A tryptophan on a β-strand, with a tyrosine, a proline and a methionine nearby, marks this site on the molybdopterin synthase catalytic subunit from Bacillariophyta. The binder is a 70-residue minibinder that meets it with two helices and the loop between them. Every structure and outcome here reflects how a prediction model sees the interface, and none comes from an experiment.

Target sequence: MADSSSTIEPLSDGKQPPSSFKQPLNDNTSNYLIQVSNTLPSHHEIQQFLTASNCGAISTFTGITRDNFAGKKVTALSYEGYTPMAIKELTNLCRDAHVKYPNVARMVAVHILGDCPVGEASVVVGSSSPHRREAIACTEYLIDELKGRVPIWKKEIYEGDEESVWKENVEWKDGRRRRVMVKEES

Starting binder: MEERRERQYARLVELAIRLFEKYSDSEYSREDKRDFKEYLLERIRKDFPDIKDEEIREIAERFERELERR

Predicted starting complex, target first:
């Protein structure tokens, strides 16, 4: 029984579990398409998954990289994440959304890892339902919640600056390696 | 190598601590949280392969204390 829909370059050299996951549509089929990998499913694959005979509406949201963040010119974002937990969080997100929007039939929540140049998509969420109102509301809920729940973080890769070139793995707070850092209290 | 590398180290460690704290209070199993801890430690080693054993051990102990709290 095979598998693997989008297994690719892990964001790093470390071992990562399979980044693609589908849930049954009912007891025997999957209602959720969840993927965390260095690629996204195609638009066609997403639409095919969301299409169900009892649904008259599909709503999707695609997040794309723009060329500016906080006044700086960006050429790409680089996403890193912990796939086992990201898959679990996306699954829980879809389950929570299903409780809130019980008439939604299928959902998609997919995110890339790795570099996402300006103009490229990093995330797609979506849902299908009998009528448009639930699909639109559920899709908005999915994207609004995703950012706060999923252990996926990003680095901004800036144009022209040395800081934006290679050391973008980490870009939080300035500081020095300190013995205090080794233990502090929170 | 020194000042810039030190800043990058501090940023990565701070990020790792914040990420672990965020997920240590979640409904995940203790085993899942320990796997995440190991991932974060390896992520630090990837960028700083010369990190001293005592330094990485202290970070690991910080994670373990968080695990025991919650």
């Amino acid at each position: 029984m095979a598998d693997s829909s989008s297994t690719i370059e892990p964001l790093s050299d470390g071992k990562q579990p399979p980044s693609s996951f589908k849930q049954p549509l009912n007891d025997n089929t999957s209602n959720y398409l969840i993927q965390v990998s260095n690629t996204l499913p195609s638009h066609h694959e997403i639409q095919q998954f969301l299409t169900a005979s009892n649904c008259g509406a599909i709503s999707t949201f695609t997040g794309i990289t723009r060329d500016n963040f906080a006044g700086k010119k960006v050429t790409a974002l680089s996403y890193e994440g912990y796939t086992p937990m990201a898959i679990k969080e996306l699954t829980n997100l879809c389950r929570d959304a299903h409780v809130k929007y019980p008439n939604v039939a299928r959902m998609v929540a997919v995110h890339i890892l790795g570099d996402c140049p300006v103009g490229e998509a990093s995330v797609v969420v979506g849902s299908s339902s009998p009528h448009r109102r639930e699909a639109i509301a559920c899709t908005e809920y999915l994207i609004d919640e995703l950012k706060g729940r999923v252990p996926i973080w990003k680095k901004e890769i800036y144009e022209g600056d040395e800081e934006s070139v290679w050391k973008e793995n980490v870009e939080w707070k300035d500081g020095r390696r300190r013995r205090v850092m080794v233990k502090e209290e929170s | 190598m020194e000042e810039r590398r030190e800043r990058q180290y501090a940023r990565l460690v701070e990020l790792a601590i914040r990420l672990f704290e965020k997920y240590s209070d979640s409904e995940y199993s203790r085993e899942d949280k320990r796997d995440f801890k190991e991932y974060l430690l390896e992520r630090i080693r990837k960028d700083f392969p010369d990190i001293k054993d005592e330094e990485i051990r202290e970070i690991a102990e910080r994670f373990e204390r968080e695990l025991e709290r919650r």

At the start, binder L15, L19 and Y39 rest on that tryptophan, target W153, while binder Y23, Y28 and F36 gather around target M85. Binder R11, D32 and R43 form salt bridges with target E163, K88 and E80, respectively. Substitutions are always in the binder, and each candidate is built on the baseline, the best design so far.

The first candidate combines D35S and K46F on helix 2. D35 grazes target Y82, and K46 has no stable contact. With both in place, the binder is predicted to underperform the baseline. S35 still only brushes Y82, and F46 finds no partner. The binder repositions, bringing its Y28 to the backbone of target M85 and its E42 against target K15. Trading charged residues for an exposed aromatic and a serine may be unfavorable, but their effects cannot be separated.

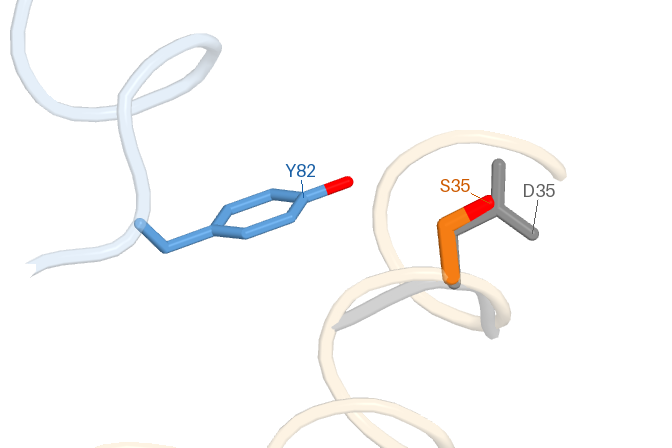
D35S near target Y82, with the old binder laid onto the new pose; in close-ups the old side chain is gray, the new one orange and target residues blue. Each close-up shows one of several predicted models, with close polar atoms joined by dashes; the discussion ignores those that don't recur across predictions.

K46H changes that same unengaged lysine by itself. The modelled binder falls short of the baseline. H46 makes no lasting contact either, and the pose moves. The contacts do not explain the loss, though both replacements at 46 give up a positive charge.

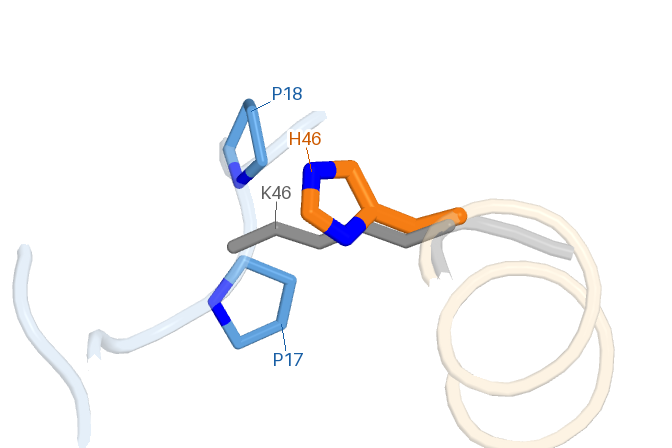
K46H with target P17 and P18, the old binder laid onto the new pose.

E6D shortens a helix 1 residue that has no regular partner, and F36Y adds a hydroxyl to the helix 2 ring lying on target Y82 and M85. Predicted affinity worsens. Y36 keeps both neighbors, but the binder settles differently: its L12 and L40 reach target W153, while its Y39 leaves W153 and rests on target G81. The hydroxyl may suit this nonpolar spot poorly, although aspartate's weaker helix preference could also contribute.

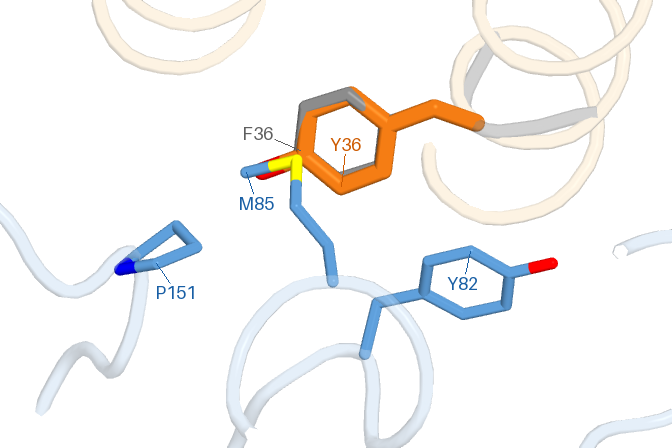
F36Y with target Y82, M85 and P151, the old binder laid onto the new pose.

R18E reverses a charge on helix 1, where the arginine has no consistent contact so far. It likely makes the binder neither tighter nor looser. The pose shifts and E18 lies near target E168, a pairing of like charges that carries no evident cost here. The baseline stays.

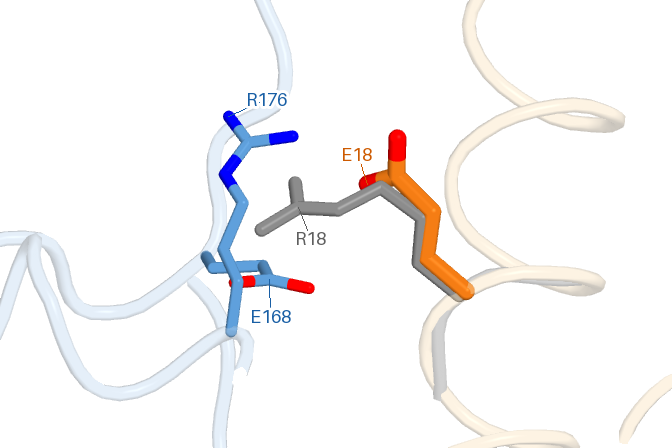
R18E with target E168 and R176, the old binder laid onto the new pose.

L19V trims a helix 1 residue that sits on target W153. It comes with Y28N in the loop, where the tyrosine covers target M85, K88 and E89 and hydrogen-bonds to E89. The model suggests that the pair leaves affinity about where it was. V19 still touches W153, and N28 keeps M85 and the hydrogen bond but no longer lies along K88 and E89. In an adjusted pose, binder F36 and L40 reach W153, perhaps making up the difference. Neither substitution is kept.

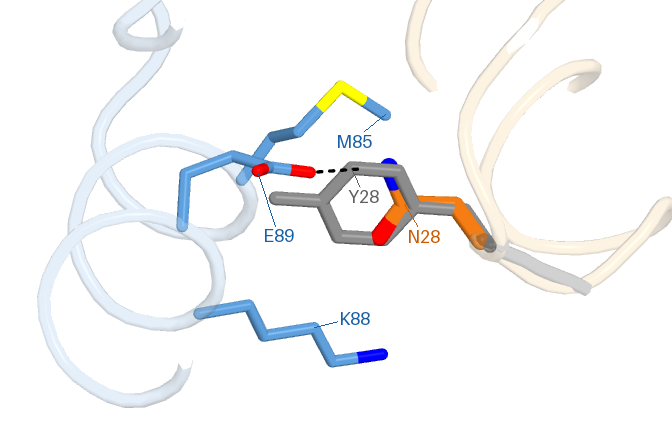
Y28N with target M85, K88 and E89, the old binder laid onto the new pose.

A16L enlarges a helix 1 alanine that makes no dependable contact. With it in place, the binder is predicted to outbind the baseline. L16 reaches target W153, and as the binder reseats, its L12 and R43 meet target W166 and its F36 meets target P151. The leucine probably fills room beside the indole ring that a methyl group leaves empty, burying more nonpolar surface. A16L becomes part of the baseline.

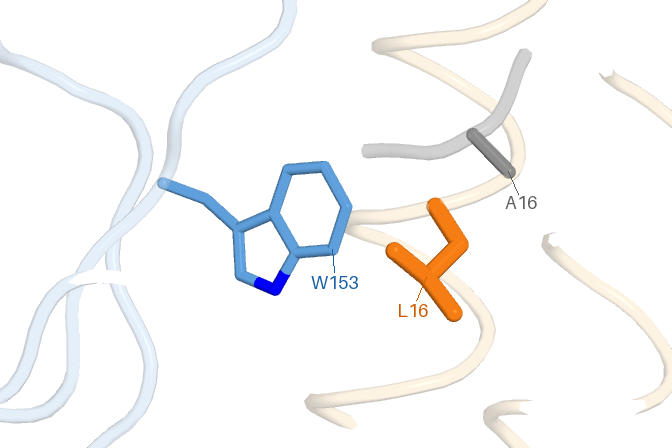
A16L beside target W153.

The next candidate pairs L15V on helix 1 with D32E on helix 2. L15 now lies against target W153, W166, K167 and E168, and D32 forms a salt bridge with target K88. In the prediction, this binder outperforms the baseline. V15 and E32 keep the same partners, and binder L40 comes onto W153. A smaller residue at 15 may let the helices sit more snugly, or the longer acid may reach K88 more comfortably. Neither is tested alone, and both are carried forward.

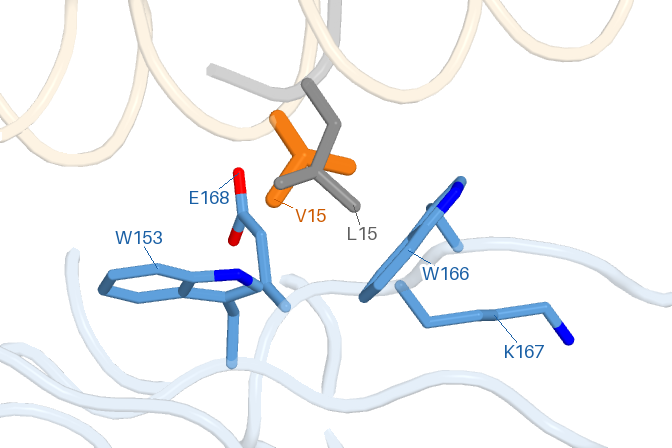
L15V among target W153, W166, K167 and E168.

E21D alters a helix 1 residue with no persistent contact, while F36I replaces the ring that now spans target Y82, M85 and P151. Predicted affinity drops sharply. The model cannot place the binder with confidence, so there are no new contacts to read. Losing the broad, flat phenylalanine is the more plausible cause, though E21D may share the blame.

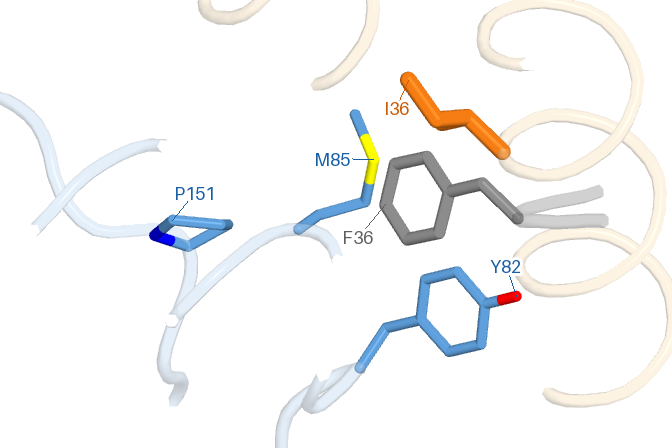
F36I with target Y82, M85 and P151.

Y39F removes the hydroxyl from a helix 2 tyrosine that hydrogen-bonds to the backbone of target G81 and leans on target Y82 and W153. The result is likely about as tight a binder as the baseline. F39 loses the hydrogen bond but lies against G81, Y82 and W153, which suggests that the ring matters more than its hydroxyl. The baseline keeps Y39.

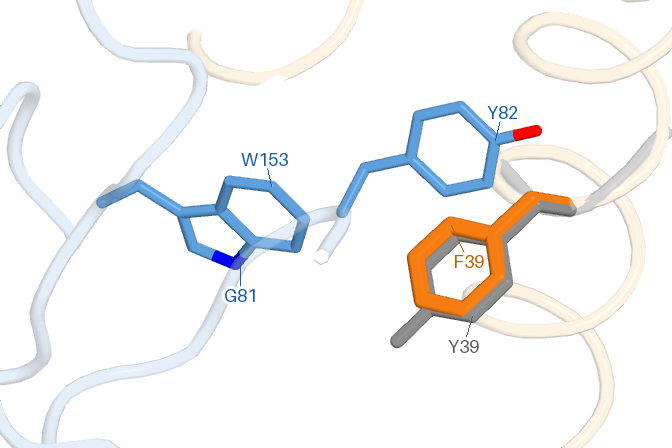
Y39F with target G81, Y82 and W153.

R18P and L40M change one residue on each helix. In the current baseline, R18 lies against target E168 in a salt bridge, and L40 touches target W153. The model suggests that affinity ends up far lower than before. Neither new residue holds a contact, and in the displaced pose binder R4 and Q8 lose their hydrogen bonds to target D161, E163 and S164. Proline lacks the backbone NH that a helix needs, so a distorted helix 1 could explain these distant losses, although L40M may add to the damage.

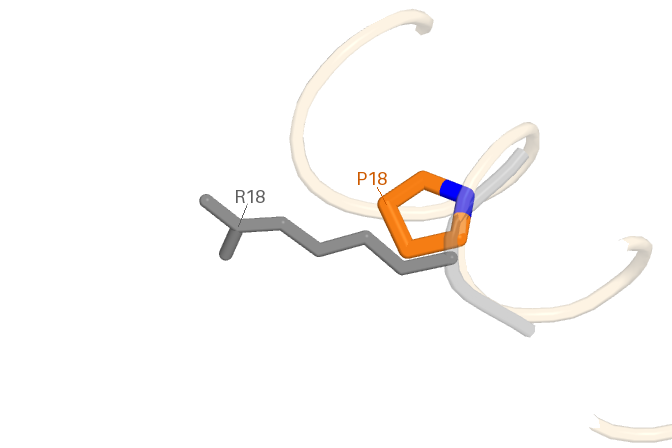
R18P, with the old binder laid onto the new pose and no target residue close enough to draw.

L19I rearranges the branching of the side chain that sits on target P151 and W153. With it in place, the binder appears to match the baseline in the model. I19 retains both contacts despite a change in pose, and it is not adopted. Together with the earlier valine, this suggests that position 19 accepts several branched aliphatic shapes.

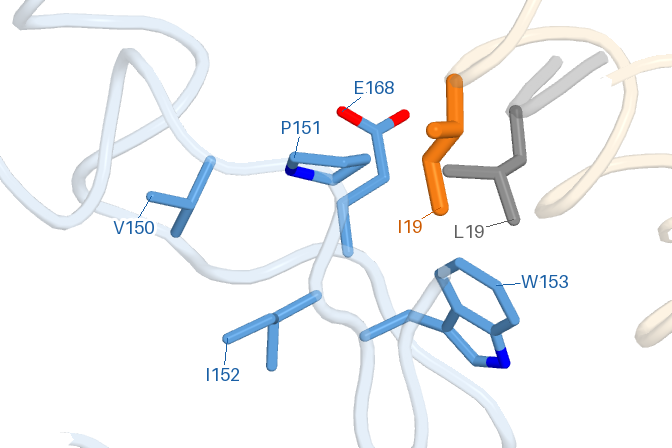
L19I with target V150, P151, I152, W153 and E168.

R7L and L12E both fall on helix 1. R7 lies along target E163 and forms a salt bridge with it, and L12 rests on target W166. The modelled binder badly underperforms the baseline. L7 loses E163, while E12 stays on W166 and hydrogen-bonds to it. The pose shifts, and binder Y28 gains a bond to the backbone of target M85, but binder Q8, V15 and L19 lose contacts with target S164, W153 and P151, respectively. Both the lost salt bridge and the cost of partly burying a carboxylate are reasonable explanations.

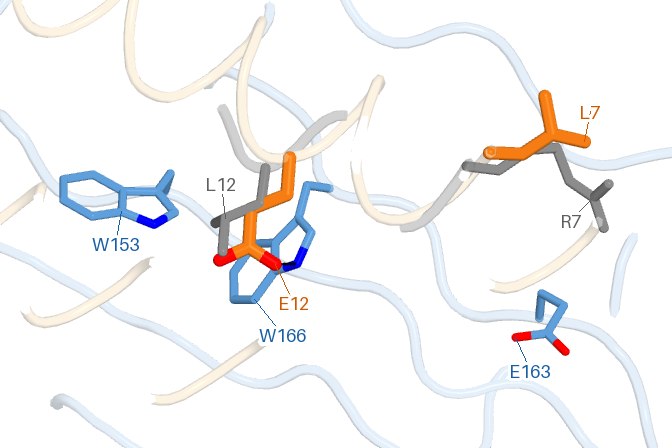
L12E and R7L with target W153, E163 and W166.

L12R and F36R put arginines in place of the leucine on target W166 and the phenylalanine on target Y82, M85 and P151. Predicted affinity worsens greatly. No reliable binding pose emerges. Either charged side chain could disrupt a largely nonpolar contact, and this candidate cannot tell them apart.

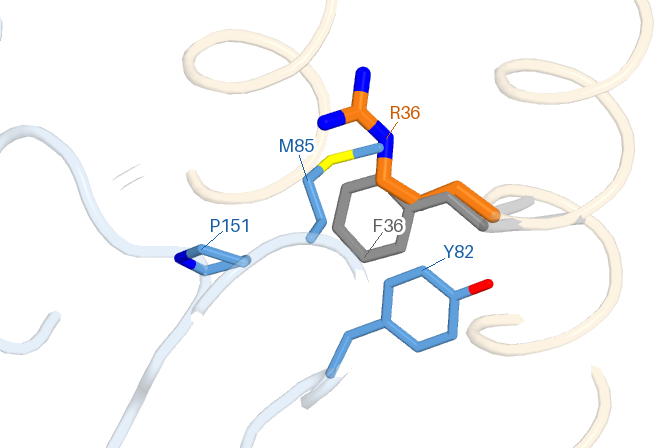
F36R with target Y82, M85 and P151, the variant laid onto the earlier design's pose.

F36W offers a larger aromatic to that same patch of target Y82, M85 and P151. It likely makes the binder much looser than the baseline. W36 keeps those neighbors and adds target W153, but the binder moves, its L40 comes off W153, and its R4 loses the bond to the backbone of target D161. The bulkier ring probably crowds the interface, so that a local gain costs contacts elsewhere.

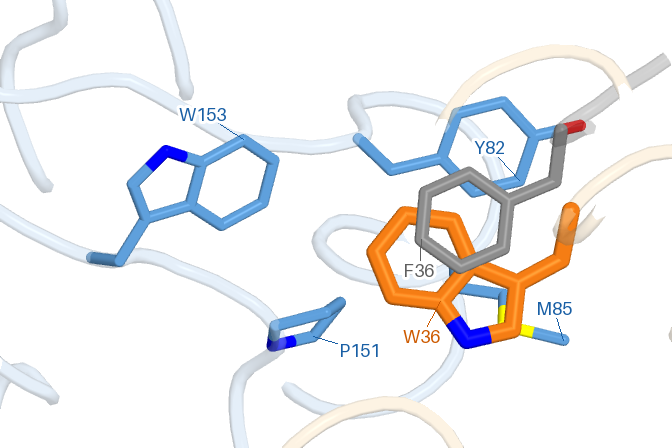
F36W with target Y82, M85, P151 and W153.

R11Q on helix 1 comes with D47H on helix 2. At this stage R11 lies on target W166, which D47 only skims. The model suggests that the pair leaves affinity higher than before. Q11 rests on target V165 and W166 and hydrogen-bonds to the W166 backbone. H47 lies against W166 and target E80 and hydrogen-bonds to E80, while binder R43 gives up its packing on E80 but retains the salt bridge. An amide suits exposed strand backbone, and histidine is a more natural neighbor for glutamate than aspartate is, so either could be responsible. Both join the baseline.

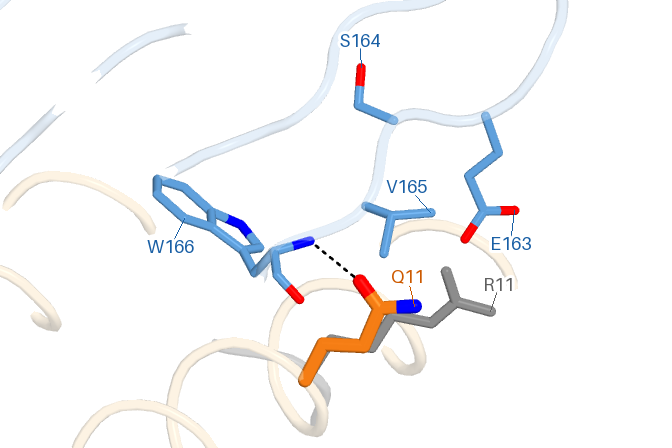
R11Q with target E163, S164, V165 and W166.

R34L and E38R change helix 2 residues that have no sustained contact with the target. With both in place, the binder is predicted to be level with the baseline. Neither new side chain engages the target, which probably explains the lack of effect. The baseline is unchanged.

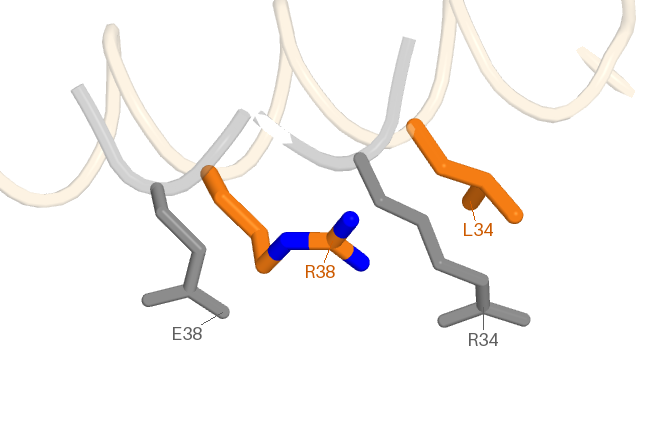
E38R and R34L, with no target residue close enough to draw.

Y23D and Y39D exchange a tyrosine on each helix for aspartate. Y23 covers target M85, E89 and P151 and hydrogen-bonds to the backbone of target R149. Y39 lies on target G81 and Y82 and bonds to the G81 backbone. In the prediction, this binder falls far below the baseline. The model finds no trustworthy pose. Short acids presumably cannot cover the surface that the rings do, and they bring negative charge near target E80 and E89, though the share of each is unknown.

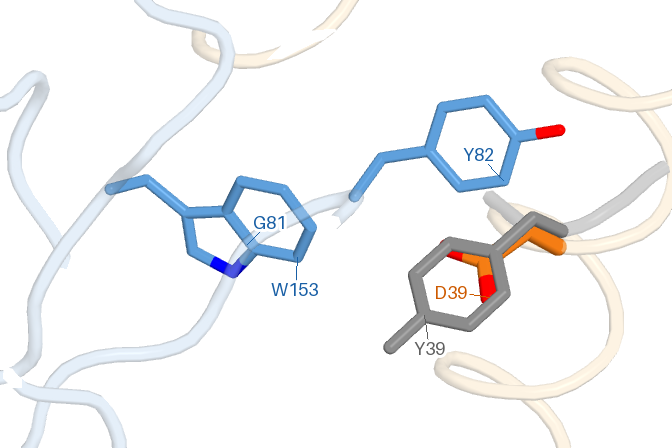
Y39D with target G81, Y82 and W153, the variant laid onto the earlier design's pose.

Y28N returns on its own, replacing the loop tyrosine that covers target M85, K88 and E89 and hydrogen-bonds to E89. Predicted affinity worsens. N28 packs only against M85 and hydrogen-bonds to K88 instead, while binder Y23 gains contact with target R149 and V150. The lost ring coverage probably matters. The earlier neutral result came with L19V and a different baseline, where new contacts with target W153 may have masked the cost.

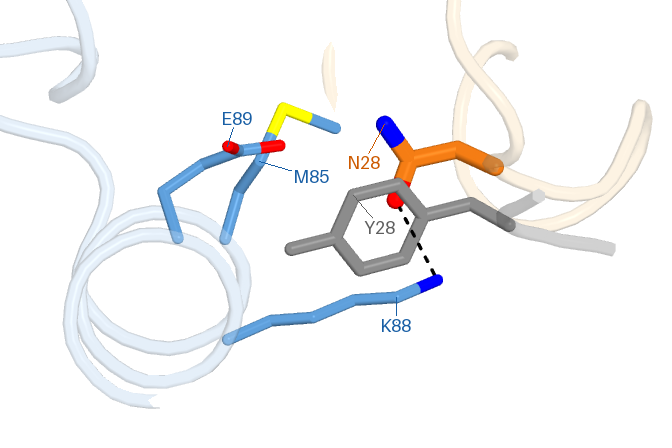
Y28N with target M85, K88 and E89.

The best design overall carries R11Q, L15V, A16L, D32E and D47H. It is predicted to bind far better than the starting binder, and its interface is modelled with confidence.

Final binder: MEERRERQYAQLVEVLIRLFEKYSDSEYSREEKRDFKEYLLERIRKHFPDIKDEEIREIAERFERELERR

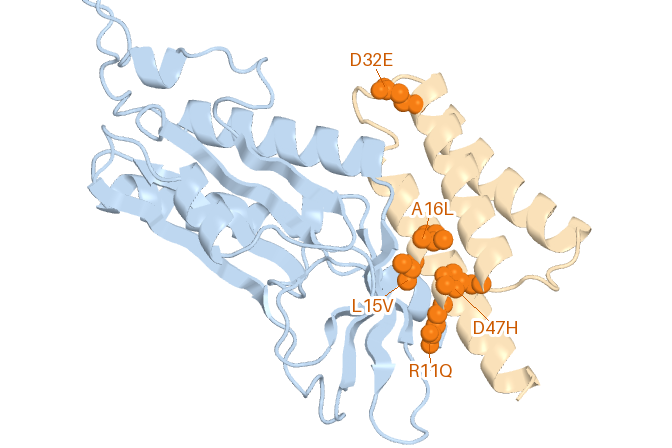
The whole final complex, with the target pale blue, the binder pale orange and the side chains that differ from the start as orange spheres.

The predictions favor a binder that surrounds target W153 and W166 with medium-sized aliphatic side chains at positions 12, 15, 16, 19 and 40. Leucine at 16 is the one gain traced to a single substitution, and 19 is forgiving. The patch around target Y82, M85 and P151 favors aromatics at binder 23, 28, 36 and 39. Position 39 accepts tyrosine or phenylalanine, whereas every candidate that replaces F36 fares worse, with only tryptophan tested alone.

At the rim, the favored design sets binder R4, R7, R18 and R43 against target glutamates and binder E32 against target K88. It also uses binder Q8, Q11, K22 and H47 for hydrogen bonds to the target's backbone and acidic side chains. Positions 34 and 38 seem tolerant, but K46 is best retained despite having no steady partner. The predictions argue against extra bulk at 36 and, from paired substitutions, against proline within helix 1 and charged residues in place of the nonpolar and aromatic contacts.